The target is the core domain of an AhpD-family alkylhydroperoxidase from Mycolicibacterium gilvum: MTQTLATRSRLKIYKASPELYDAMMVLSTAAAKDVDPALGELIKIRASQMNRCAFCLDMHTRDARKIGVSEQKLDLLSAWAEAAGVFDDAERAALALTEAITELGHAGVSDDVYEDAAAVFSDRELGQVIAMAVTINAWNRINAAVRTPPPRR

The starting design is a 65-residue minibinder: QETPLEIVEEFFTRALALGNKDPSFMEYMAFDIVDDADDEDDDEEVYKEAVELVEEYAERVEASQ

The predicted pose of the binder on its target:
Amino acid sequence: MTQTLATRSRLKIYKASPELYDAMMVLSTAAAKDVDPALGELIKIRASQMNRCAFCLDMHTRDARKIGVSEQKLDLLSAWAEAAGVFDDAERAALALTEAITELGHAGVSDDVYEDAAAVFSDRELGQVIAMAVTINAWNRINAAVRTPPPRR
Amino acid sequence: QETPLEIVEEFFTRALALGNKDPSFMEYMAFDIVDDADDEDDDEEVYKEAVELVEEYAERVEASQ
């Protein structure tokens, strides 16, 4: 038995900070309420691509396939802005907002990105899109910090 | 010291208490917790047991609704 591959992972943060995982599970449940599941998976995948989180990306591409998100959408998601006719107006607005929240740099979330989303979504829907994007970004950062590998299959 | 499978069971118990109903997330957490890079025989047996725990979790979620 060699421990070297198993012990090359960083801290097991679920053991060191179980309260973090408890809070994150409550947050995840709250953020998923009233979000169309297919839209939710697109949000989570796009953020995970941008943050290079393999653990989250593996999980959510599988979840998306299970609920019928097309292979074309999954293949083109990292280039969604150029994928005319593949993503509808609501998906495009959510993806633009997700990208702005994820790469939250000097410019923040621009008025154009926010207003396009507000024009497509009700206040409740918009709040939950924001919650989903923020929540997956937190998961991405947890897993990036400790290099959580995707499961073997 | 707890075994990896005991840790998985405790994690699932907390998840159910907190209202988490995401079997996919639980599956991924189970495999992360029981991650064993030692050898293929141990990995296969531990993987099968983790899958069984995930299936039991999913049944408990169904029963709690």

The site on the target combines a hydrophobic surface, formed by Tyr14, Tyr21, Met25, Phe55, Met59 and Trp139, with charged residues such as Lys15, Asp22, Asp58 and Asp63, and a loop running from Thr148 to Arg153. The binder meets it mainly through its first two helices. All structures and binding outcomes described here are computed, not measured. Each variant is compared with the parent sequence, the best design up to that point. Edited residues belong to the binder, and the residues they contact belong to the target.

The first variant has isoleucine in place of both Ala15 and Phe25, aspartate in place of Glu27 and asparagine in place of Asp36. Ala15 touches Met25, Phe25 rests against Met25, Met59 and Trp139, Glu27 pairs with Arg62, and Asp36 has no lasting partner. Computed binding goes down sharply, and no reliable pose emerges. Losing the aromatic ring may matter, though the four edits cannot be separated.

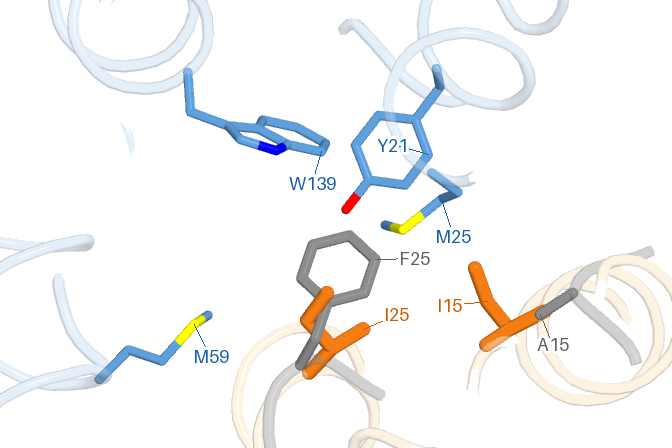
Isoleucine in place of binder Phe25 and Ala15, near target Tyr21, Met25, Met59 and Trp139, with old side chains gray, new ones orange and target residues blue. Only one of the repeated predictions is pictured each time, with dashes for its possible hydrogen bonds; the description keeps to bonds found in a majority of the models.

Next come phenylalanine in place of Asn20, glutamine in place of Tyr28 and glutamate in place of Ala37. Asn20 lies against Met25, Tyr28 sits among Phe55, Met59, Arg62 and Pro151 while hydrogen-bonding to Asp58 and Arg153, and Ala37 makes no regular contact. The combination is predicted to improve binding and becomes the parent sequence. Phe20 offers Met25 a hydrophobic partner, Gln28 keeps bonds to Asp58 and Arg153, and Glu37 gains a salt bridge to Lys15 and a hydrogen bond to Tyr14. Any of these could contribute.

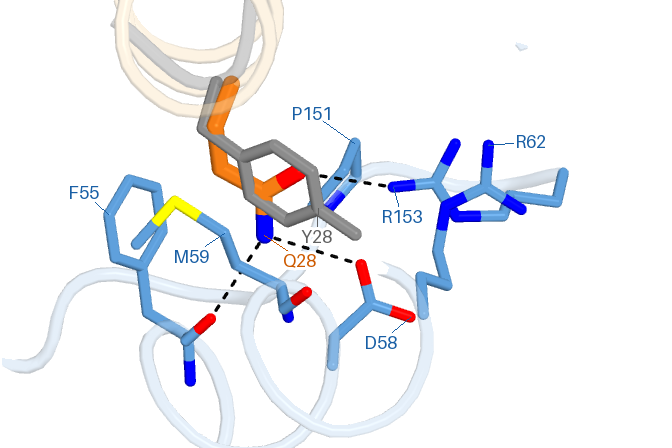
Glutamine in place of binder Tyr28, with target Phe55, Asp58, Met59, Arg62, Pro151 and Arg153.

Another variant carries lysine in place of Phe11, phenylalanine in place of Ile33 and glutamate in place of Asp36. Phe11 covers Tyr21 and Met25, Ile33 touches Tyr14, and Asp36 now contacts Lys12 and Tyr14. The result is a large predicted loss, with no trustworthy placement of the binder. A charge on the hydrophobic patch is one plausible cause.

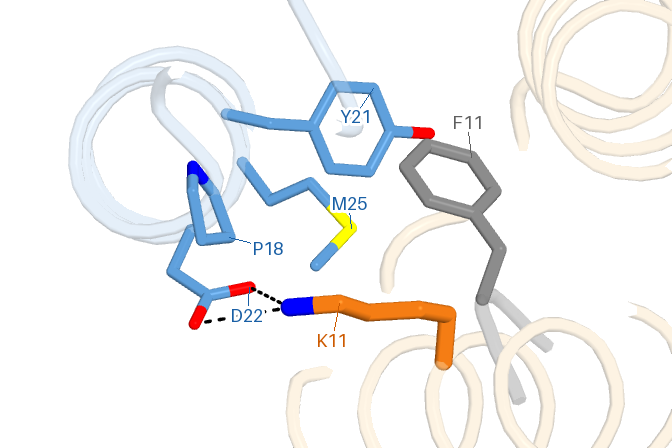
Lysine in place of binder Phe11, beside target Pro18, Tyr21, Asp22 and Met25.

Tyrosine in place of both Phe11 and Gln28 is combined with lysine in place of Ala15 and phenylalanine in place of Asp43. Phe11 and Ala15 share Met25, Gln28 bonds to Asp58 and Arg153, and Asp43 has no steady partner. These edits are predicted to destabilize the complex greatly. Although the binder's Lys15 pairs with Asp22 and Tyr28 makes extensive contacts, Tyr11 leaves Tyr21 and Met25 for Tyr14. That displacement may outweigh the polar gains.

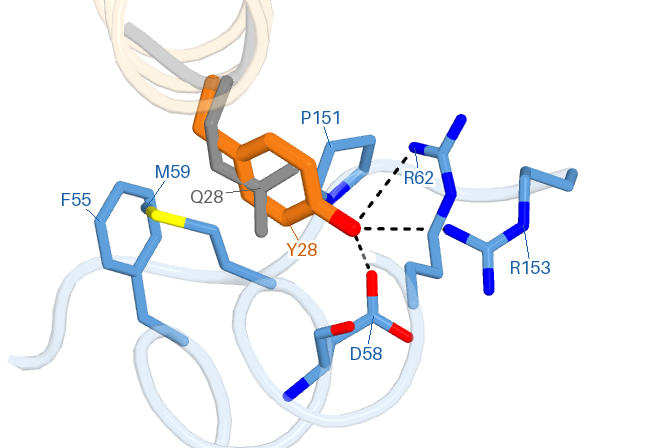
Tyrosine in place of binder Gln28, among target Phe55, Asp58, Met59, Arg62, Pro151 and Arg153.

The following variant puts proline in place of Phe11, leucine in place of Phe25 and histidine in place of Asp36. The two rings cover Tyr21, Met25, Met59 and Trp139, while Asp36 bonds to Tyr14. Computed binding falls steeply, leaving no dependable pose. Both rings are gone, and proline may also disrupt the binder's first helix.

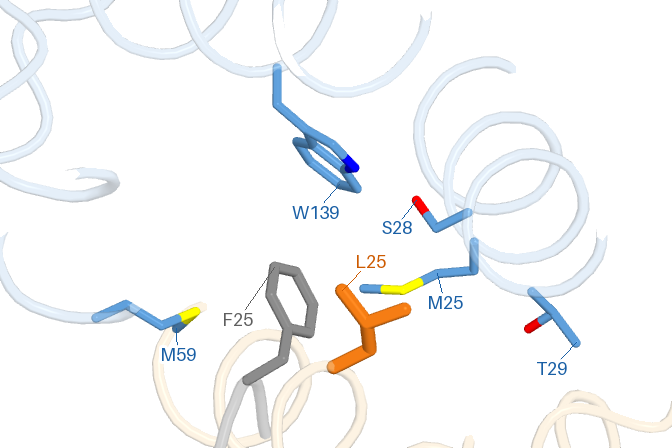
Leucine in place of binder Phe25, near target Met25, Ser28, Thr29, Met59 and Trp139.

Alanine in place of Leu18 comes with valine in place of both Ser24 and Ile33. Leu18 touches Asp22 and Met25, Ser24 hydrogen-bonds to Asp63, and Ile33 meets Tyr14. The set is predicted to impair binding severely. Val33 keeps its partner, but Val24 sits against Met59, Arg62, Asp63 and Lys66 without a hydrogen bond, and the binder's Gln28 loses its bonds to Asp58 and Arg153. A nonpolar group probably suits this charged edge poorly.

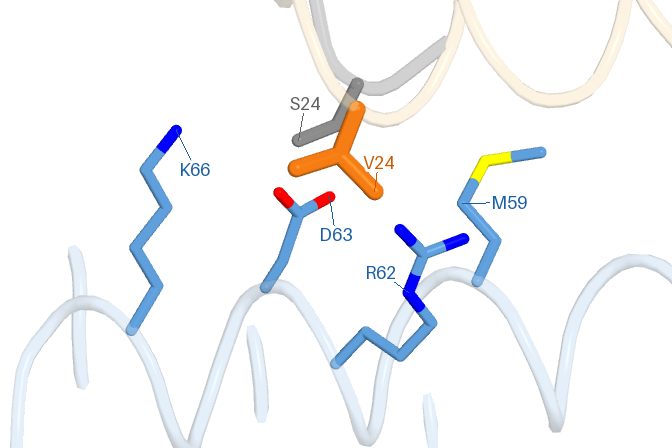
Valine in place of binder Ser24, with target Met59, Arg62, Asp63 and Lys66.

A single edit puts tryptophan in place of Phe11, the ring on Tyr21 and Met25. Computed binding is essentially unchanged, and the parent sequence stays. Trp11 retains both partners and adds Tyr14 and Pro18, so the patch seems to accept a larger ring without rewarding it.

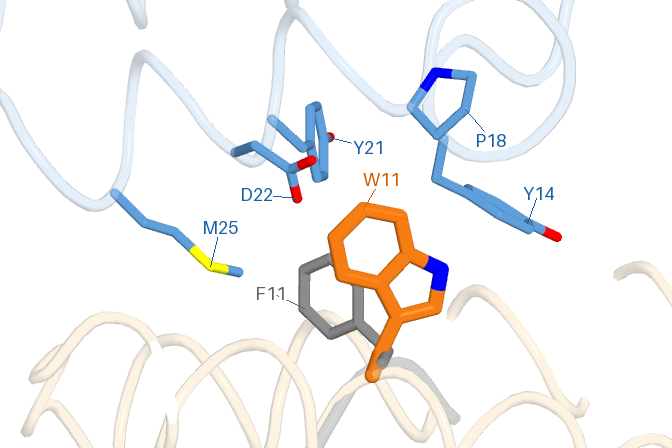
Tryptophan in place of binder Phe11, against target Tyr14, Pro18, Tyr21, Asp22 and Met25.

Alanine in place of Leu18, which leans on Asp22 and Met25, is then tried alone. Computed binding goes down. Ala18 only grazes Met25 and Val26, suggesting that a methyl group is too small to cover this surface.

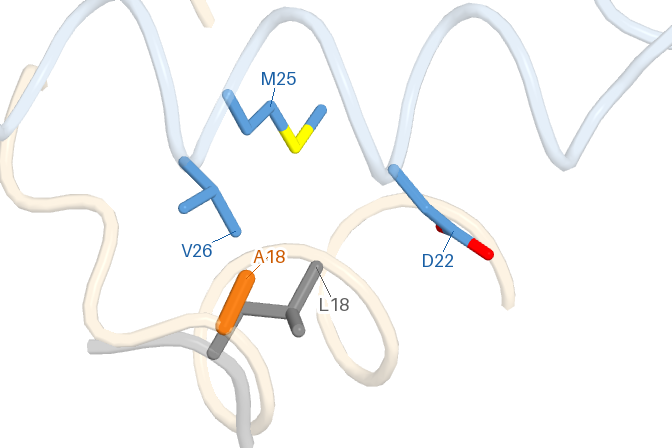
Alanine in place of binder Leu18, facing target Asp22, Met25 and Val26.

Leucine in place of both Phe11 and Met29 accompanies arginine in place of Gln28. Phe11 contacts Tyr21 and Met25, Met29 spans Tyr14 and Tyr21, and Gln28 links Asp58 and Arg153. A large predicted loss follows. Leu11 reaches only Tyr14 and Leu29 only Tyr21, while Arg28 pairs with Asp58 but lies close to Arg62 and Arg153. Thinner packing and charge repulsion may both contribute.

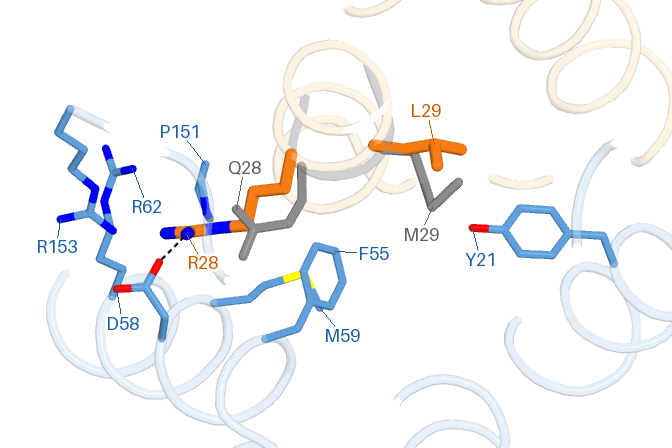
Arginine in place of binder Gln28 and leucine in place of Met29, with target Tyr21, Phe55, Asp58, Met59, Arg62, Pro151 and Arg153.

The next edit is tryptophan in place of Phe31, which rests on Pro151. It is predicted to leave binding about the same and is not kept. Trp31 still touches only Pro151, so its extra surface apparently finds little use.

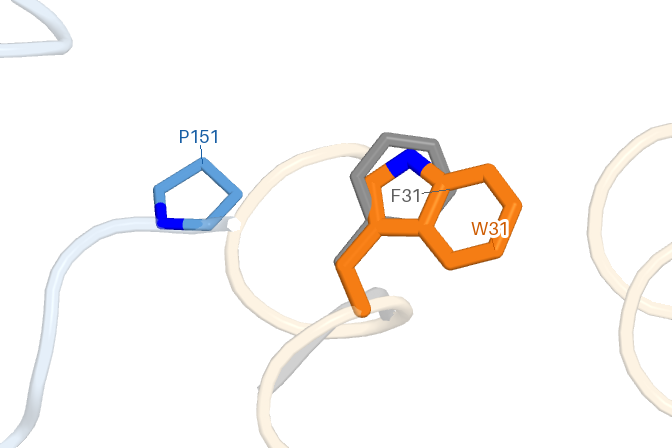
Tryptophan in place of binder Phe31, beside target Pro151.

Tyrosine in place of Gln28 now appears alone, at a position that touches Phe55, Met59 and Pro151 and bonds to Asp58 and Arg153. The edit is predicted to stabilize the complex and enters the parent sequence. Tyr28 keeps both polar partners and also packs against Asp58, probably filling the space better. This implies that the earlier gain came from the binder's Phe20, Glu37 or both.

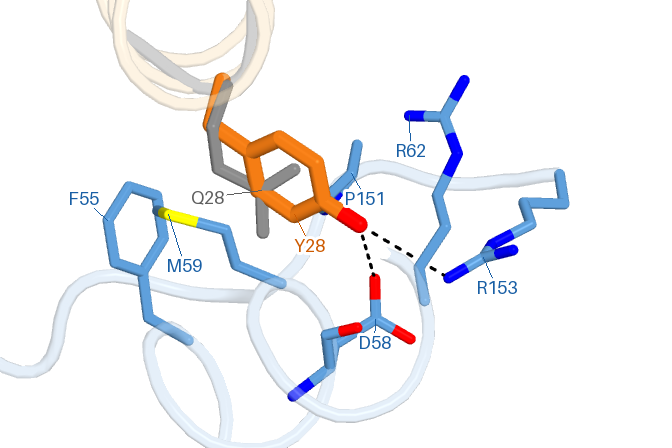
Tyrosine in place of binder Gln28, surrounded by target Phe55, Asp58, Met59, Arg62, Pro151 and Arg153.

With valine in place of Leu18, which now contacts Asp22 and Val26, computed binding hardly moves, and the parent sequence is retained. Val18 packs against Met25 and Val26, apparently supplying enough bulk where alanine did not.

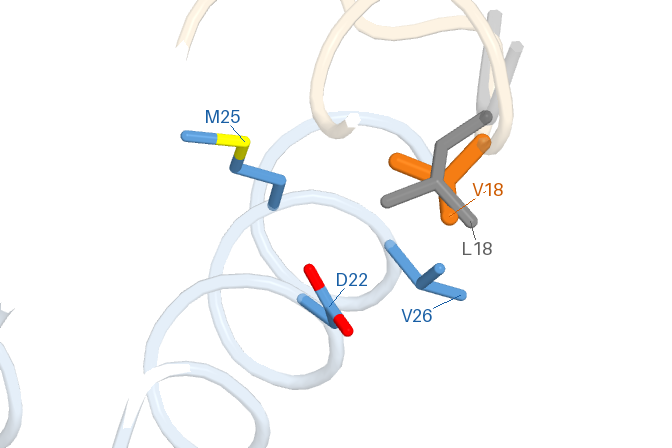
Valine in place of binder Leu18, near target Asp22, Met25 and Val26.

A further variant has serine in place of Gly19, methionine in place of Ser24, alanine in place of Phe25 and glutamate in place of Met29. Gly19 brushes Thr29, Ser24 bonds to Asp63, Phe25 contacts Met59 and Trp139, and Met29 covers Tyr14 and Tyr21. Computed binding drops heavily, and the pose is uncertain. Stripping away a ring while adding a charge to the hydrophobic face could account for this.

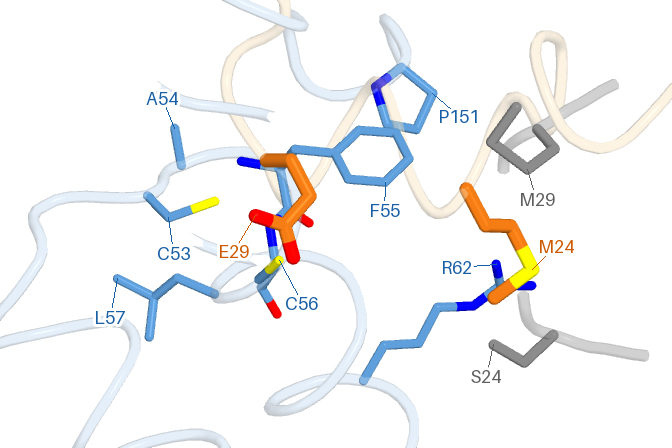
Glutamate in place of binder Met29 and methionine in place of Ser24, overlaid on the parent's pose near target Phe55, Arg62 and Pro151.

Leucine in place of Arg14 is tried with arginine in place of Ser24, tyrosine in place of Phe25 and aspartate in place of Glu37. Arg14 pairs with Asp22, Ser24 bonds to Asp63, Phe25 meets Met59 and Trp139, and Glu37 holds Tyr14 and Lys15. The variant is predicted to impair binding greatly and has no credible pose. Several polar links are disturbed at once, and no single cause can be identified.

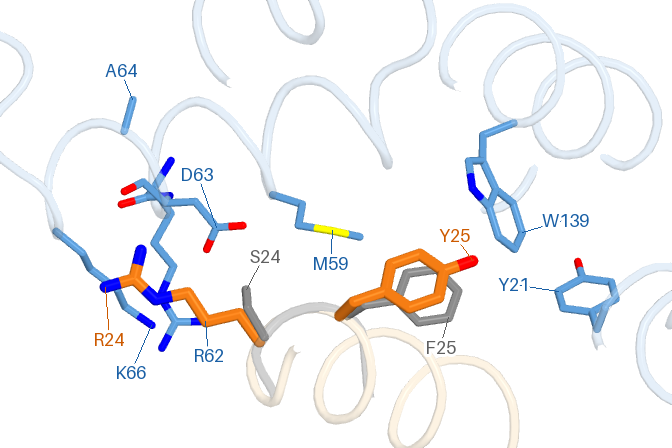
Tyrosine in place of binder Phe25 and arginine in place of Ser24, overlaid on the parent's pose near target Met59, Arg62, Asp63, Lys66 and Trp139.

Phenylalanine in place of Tyr28 removes just the hydroxyl from a residue that bonds to Asp58 and Arg153 amid Phe55, Met59 and Pro151. The predicted loss is large. Phe28 makes none of those hydrogen bonds and touches only Phe55 and Thr148, which suggests that the polar tip holds the ring in position.

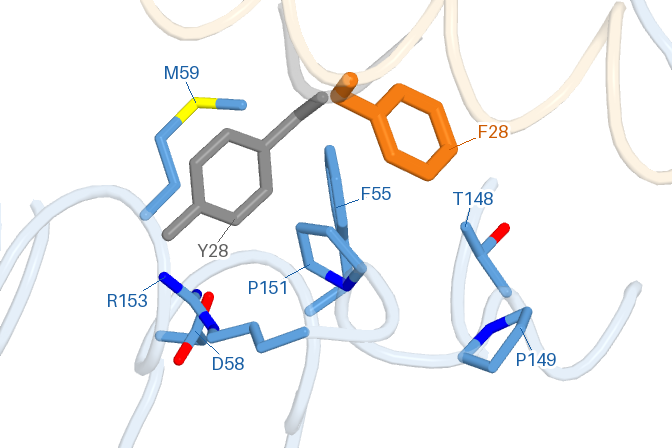
Phenylalanine in place of binder Tyr28, with target Phe55, Asp58, Met59, Thr148, Pro149, Pro151 and Arg153.

Valine in place of Arg14 joins methionine in place of Leu18 and isoleucine in place of Phe25. Arg14 forms a salt bridge with Asp22, Leu18 touches Asp22 and Val26, and Phe25 lies on Met59 and Trp139. Together they are predicted to destabilize the complex severely, and no convincing pose is found. Loss of the salt bridge or of the ring could be responsible.

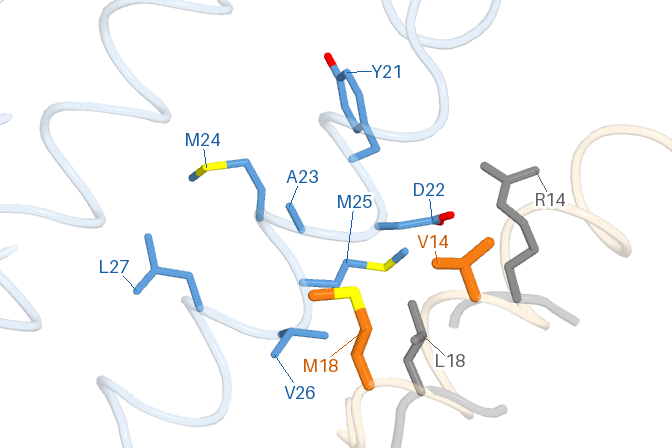
Methionine in place of binder Leu18 and valine in place of Arg14, overlaid on the parent's pose along target Tyr21 to Leu27.

Another set places phenylalanine in place of Leu18, histidine in place of Tyr28 and alanine in place of Asp32. Leu18 contacts Asp22 and Val26, Tyr28 links Asp58 and Arg153, and Asp32 touches Thr148. Computed binding goes down. Phe18 keeps its neighbors, but His28 bonds only to Asp58, and Ala32 makes merely glancing contacts. The shorter side chains may leave this region less well engaged.

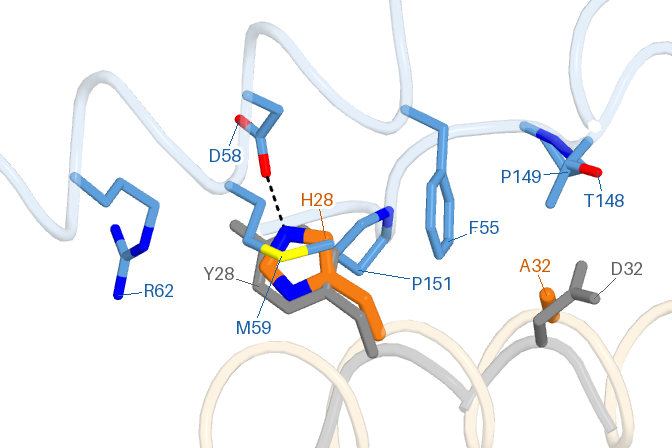
Histidine in place of binder Tyr28 and alanine in place of Asp32, near target Phe55, Asp58, Met59, Thr148 and Pro151.

Tyrosine in place of Phe11 recurs with isoleucine in place of Ala15 and aspartate in place of Glu37. Phe11 and Ala15 both touch Met25, while Glu37 reaches Tyr14 and Lys15. The outcome is a large predicted loss. The binder shifts, and although Ile15 stays on Met25, Tyr11 leaves it and bonds to the backbone of Tyr14. Asp37 loses both partners, perhaps because it is too short.

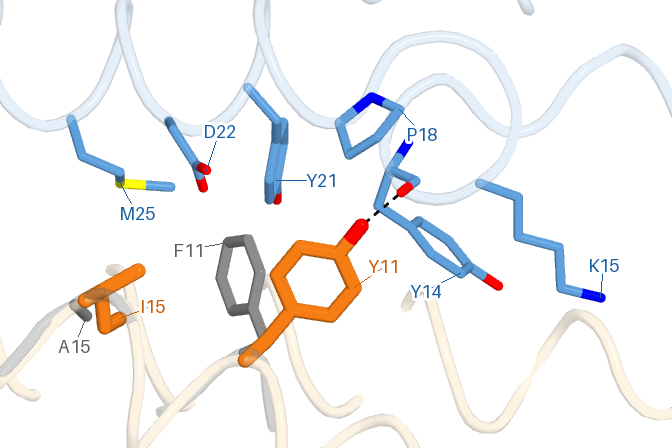
Tyrosine in place of binder Phe11 and isoleucine in place of Ala15, with target Tyr14, Lys15, Pro18, Tyr21, Asp22 and Met25.

Valine in place of Leu18 is combined with glutamine in place of Tyr28, leucine in place of Phe31 and histidine in place of Asp32. Leu18 touches Asp22 and Val26, Tyr28 bonds to Asp58 and Arg153, Phe31 now only skims Pro151, and Asp32 meets Thr148. Computed binding goes up, and all four edits are kept. Val18 covers Met25 and Val26, Gln28 preserves both polar partners, Leu31 packs against Pro151, and His32 reaches Tyr14, Phe55 and Thr148. Since Val18 alone was neutral and glutamine trailed tyrosine, Leu31 and His32 are plausible contributors, though neither is tested separately.

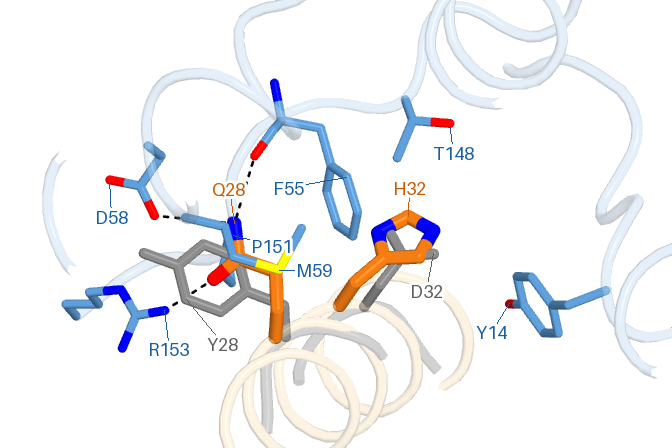
Glutamine in place of binder Tyr28 and histidine in place of Asp32, among target Tyr14, Phe55, Asp58, Met59, Thr148, Pro151 and Arg153.

This variant is the best overall, with a confidently modeled interface and a large predicted gain over the start. It differs from the starting design at Val18, Phe20, Gln28, Leu31, His32 and Glu37, and its sequence is: QETPLEIVEEFFTRALAVGFKDPSFMEQMALHIVDDEDDEDDDEEVYKEAVELVEEYAERVEASQ

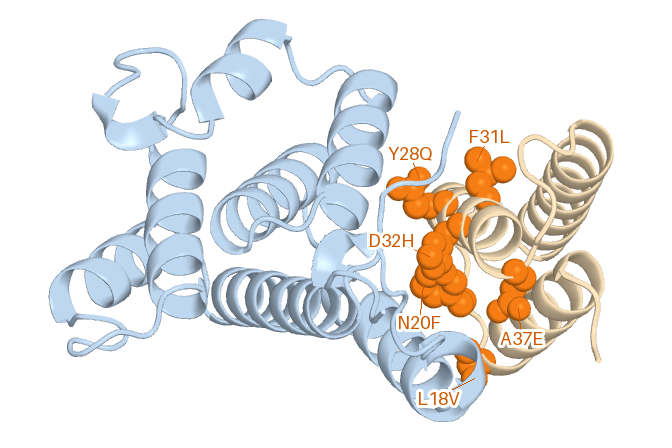
The final complex, with the target pale blue, the binder pale orange and side chains that differ from the start as orange spheres.

For this target, the predictions favor a hydrophobic binder face with well-placed polar groups. Binder position 11 suits phenylalanine or tryptophan over the target's Tyr21 and Met25, and position 18 suits leucine or valine near Val26. Position 28 needs a polar tip that reaches the target's Asp58 and Arg153, as tyrosine and glutamine do. The single edits argue against alanine at 18 and phenylalanine at 28, and show no benefit from larger rings at 11 or 31.

Evidence from combined edits is less certain. It favors keeping the binder's Phe25 against Met59 and Trp139, Met29 against Tyr14 and Tyr21, Arg14 beside Asp22 and Ser24 beside Asp63. The best design also has Phe20 on the target's Met25, Leu31 on Pro151, His32 by Phe55 and Glu37 reaching Tyr14 and Lys15. The predictions discourage charges on the hydrophobic face, a positive side chain between the target's Arg62 and Arg153, and shortening the binder's Glu37.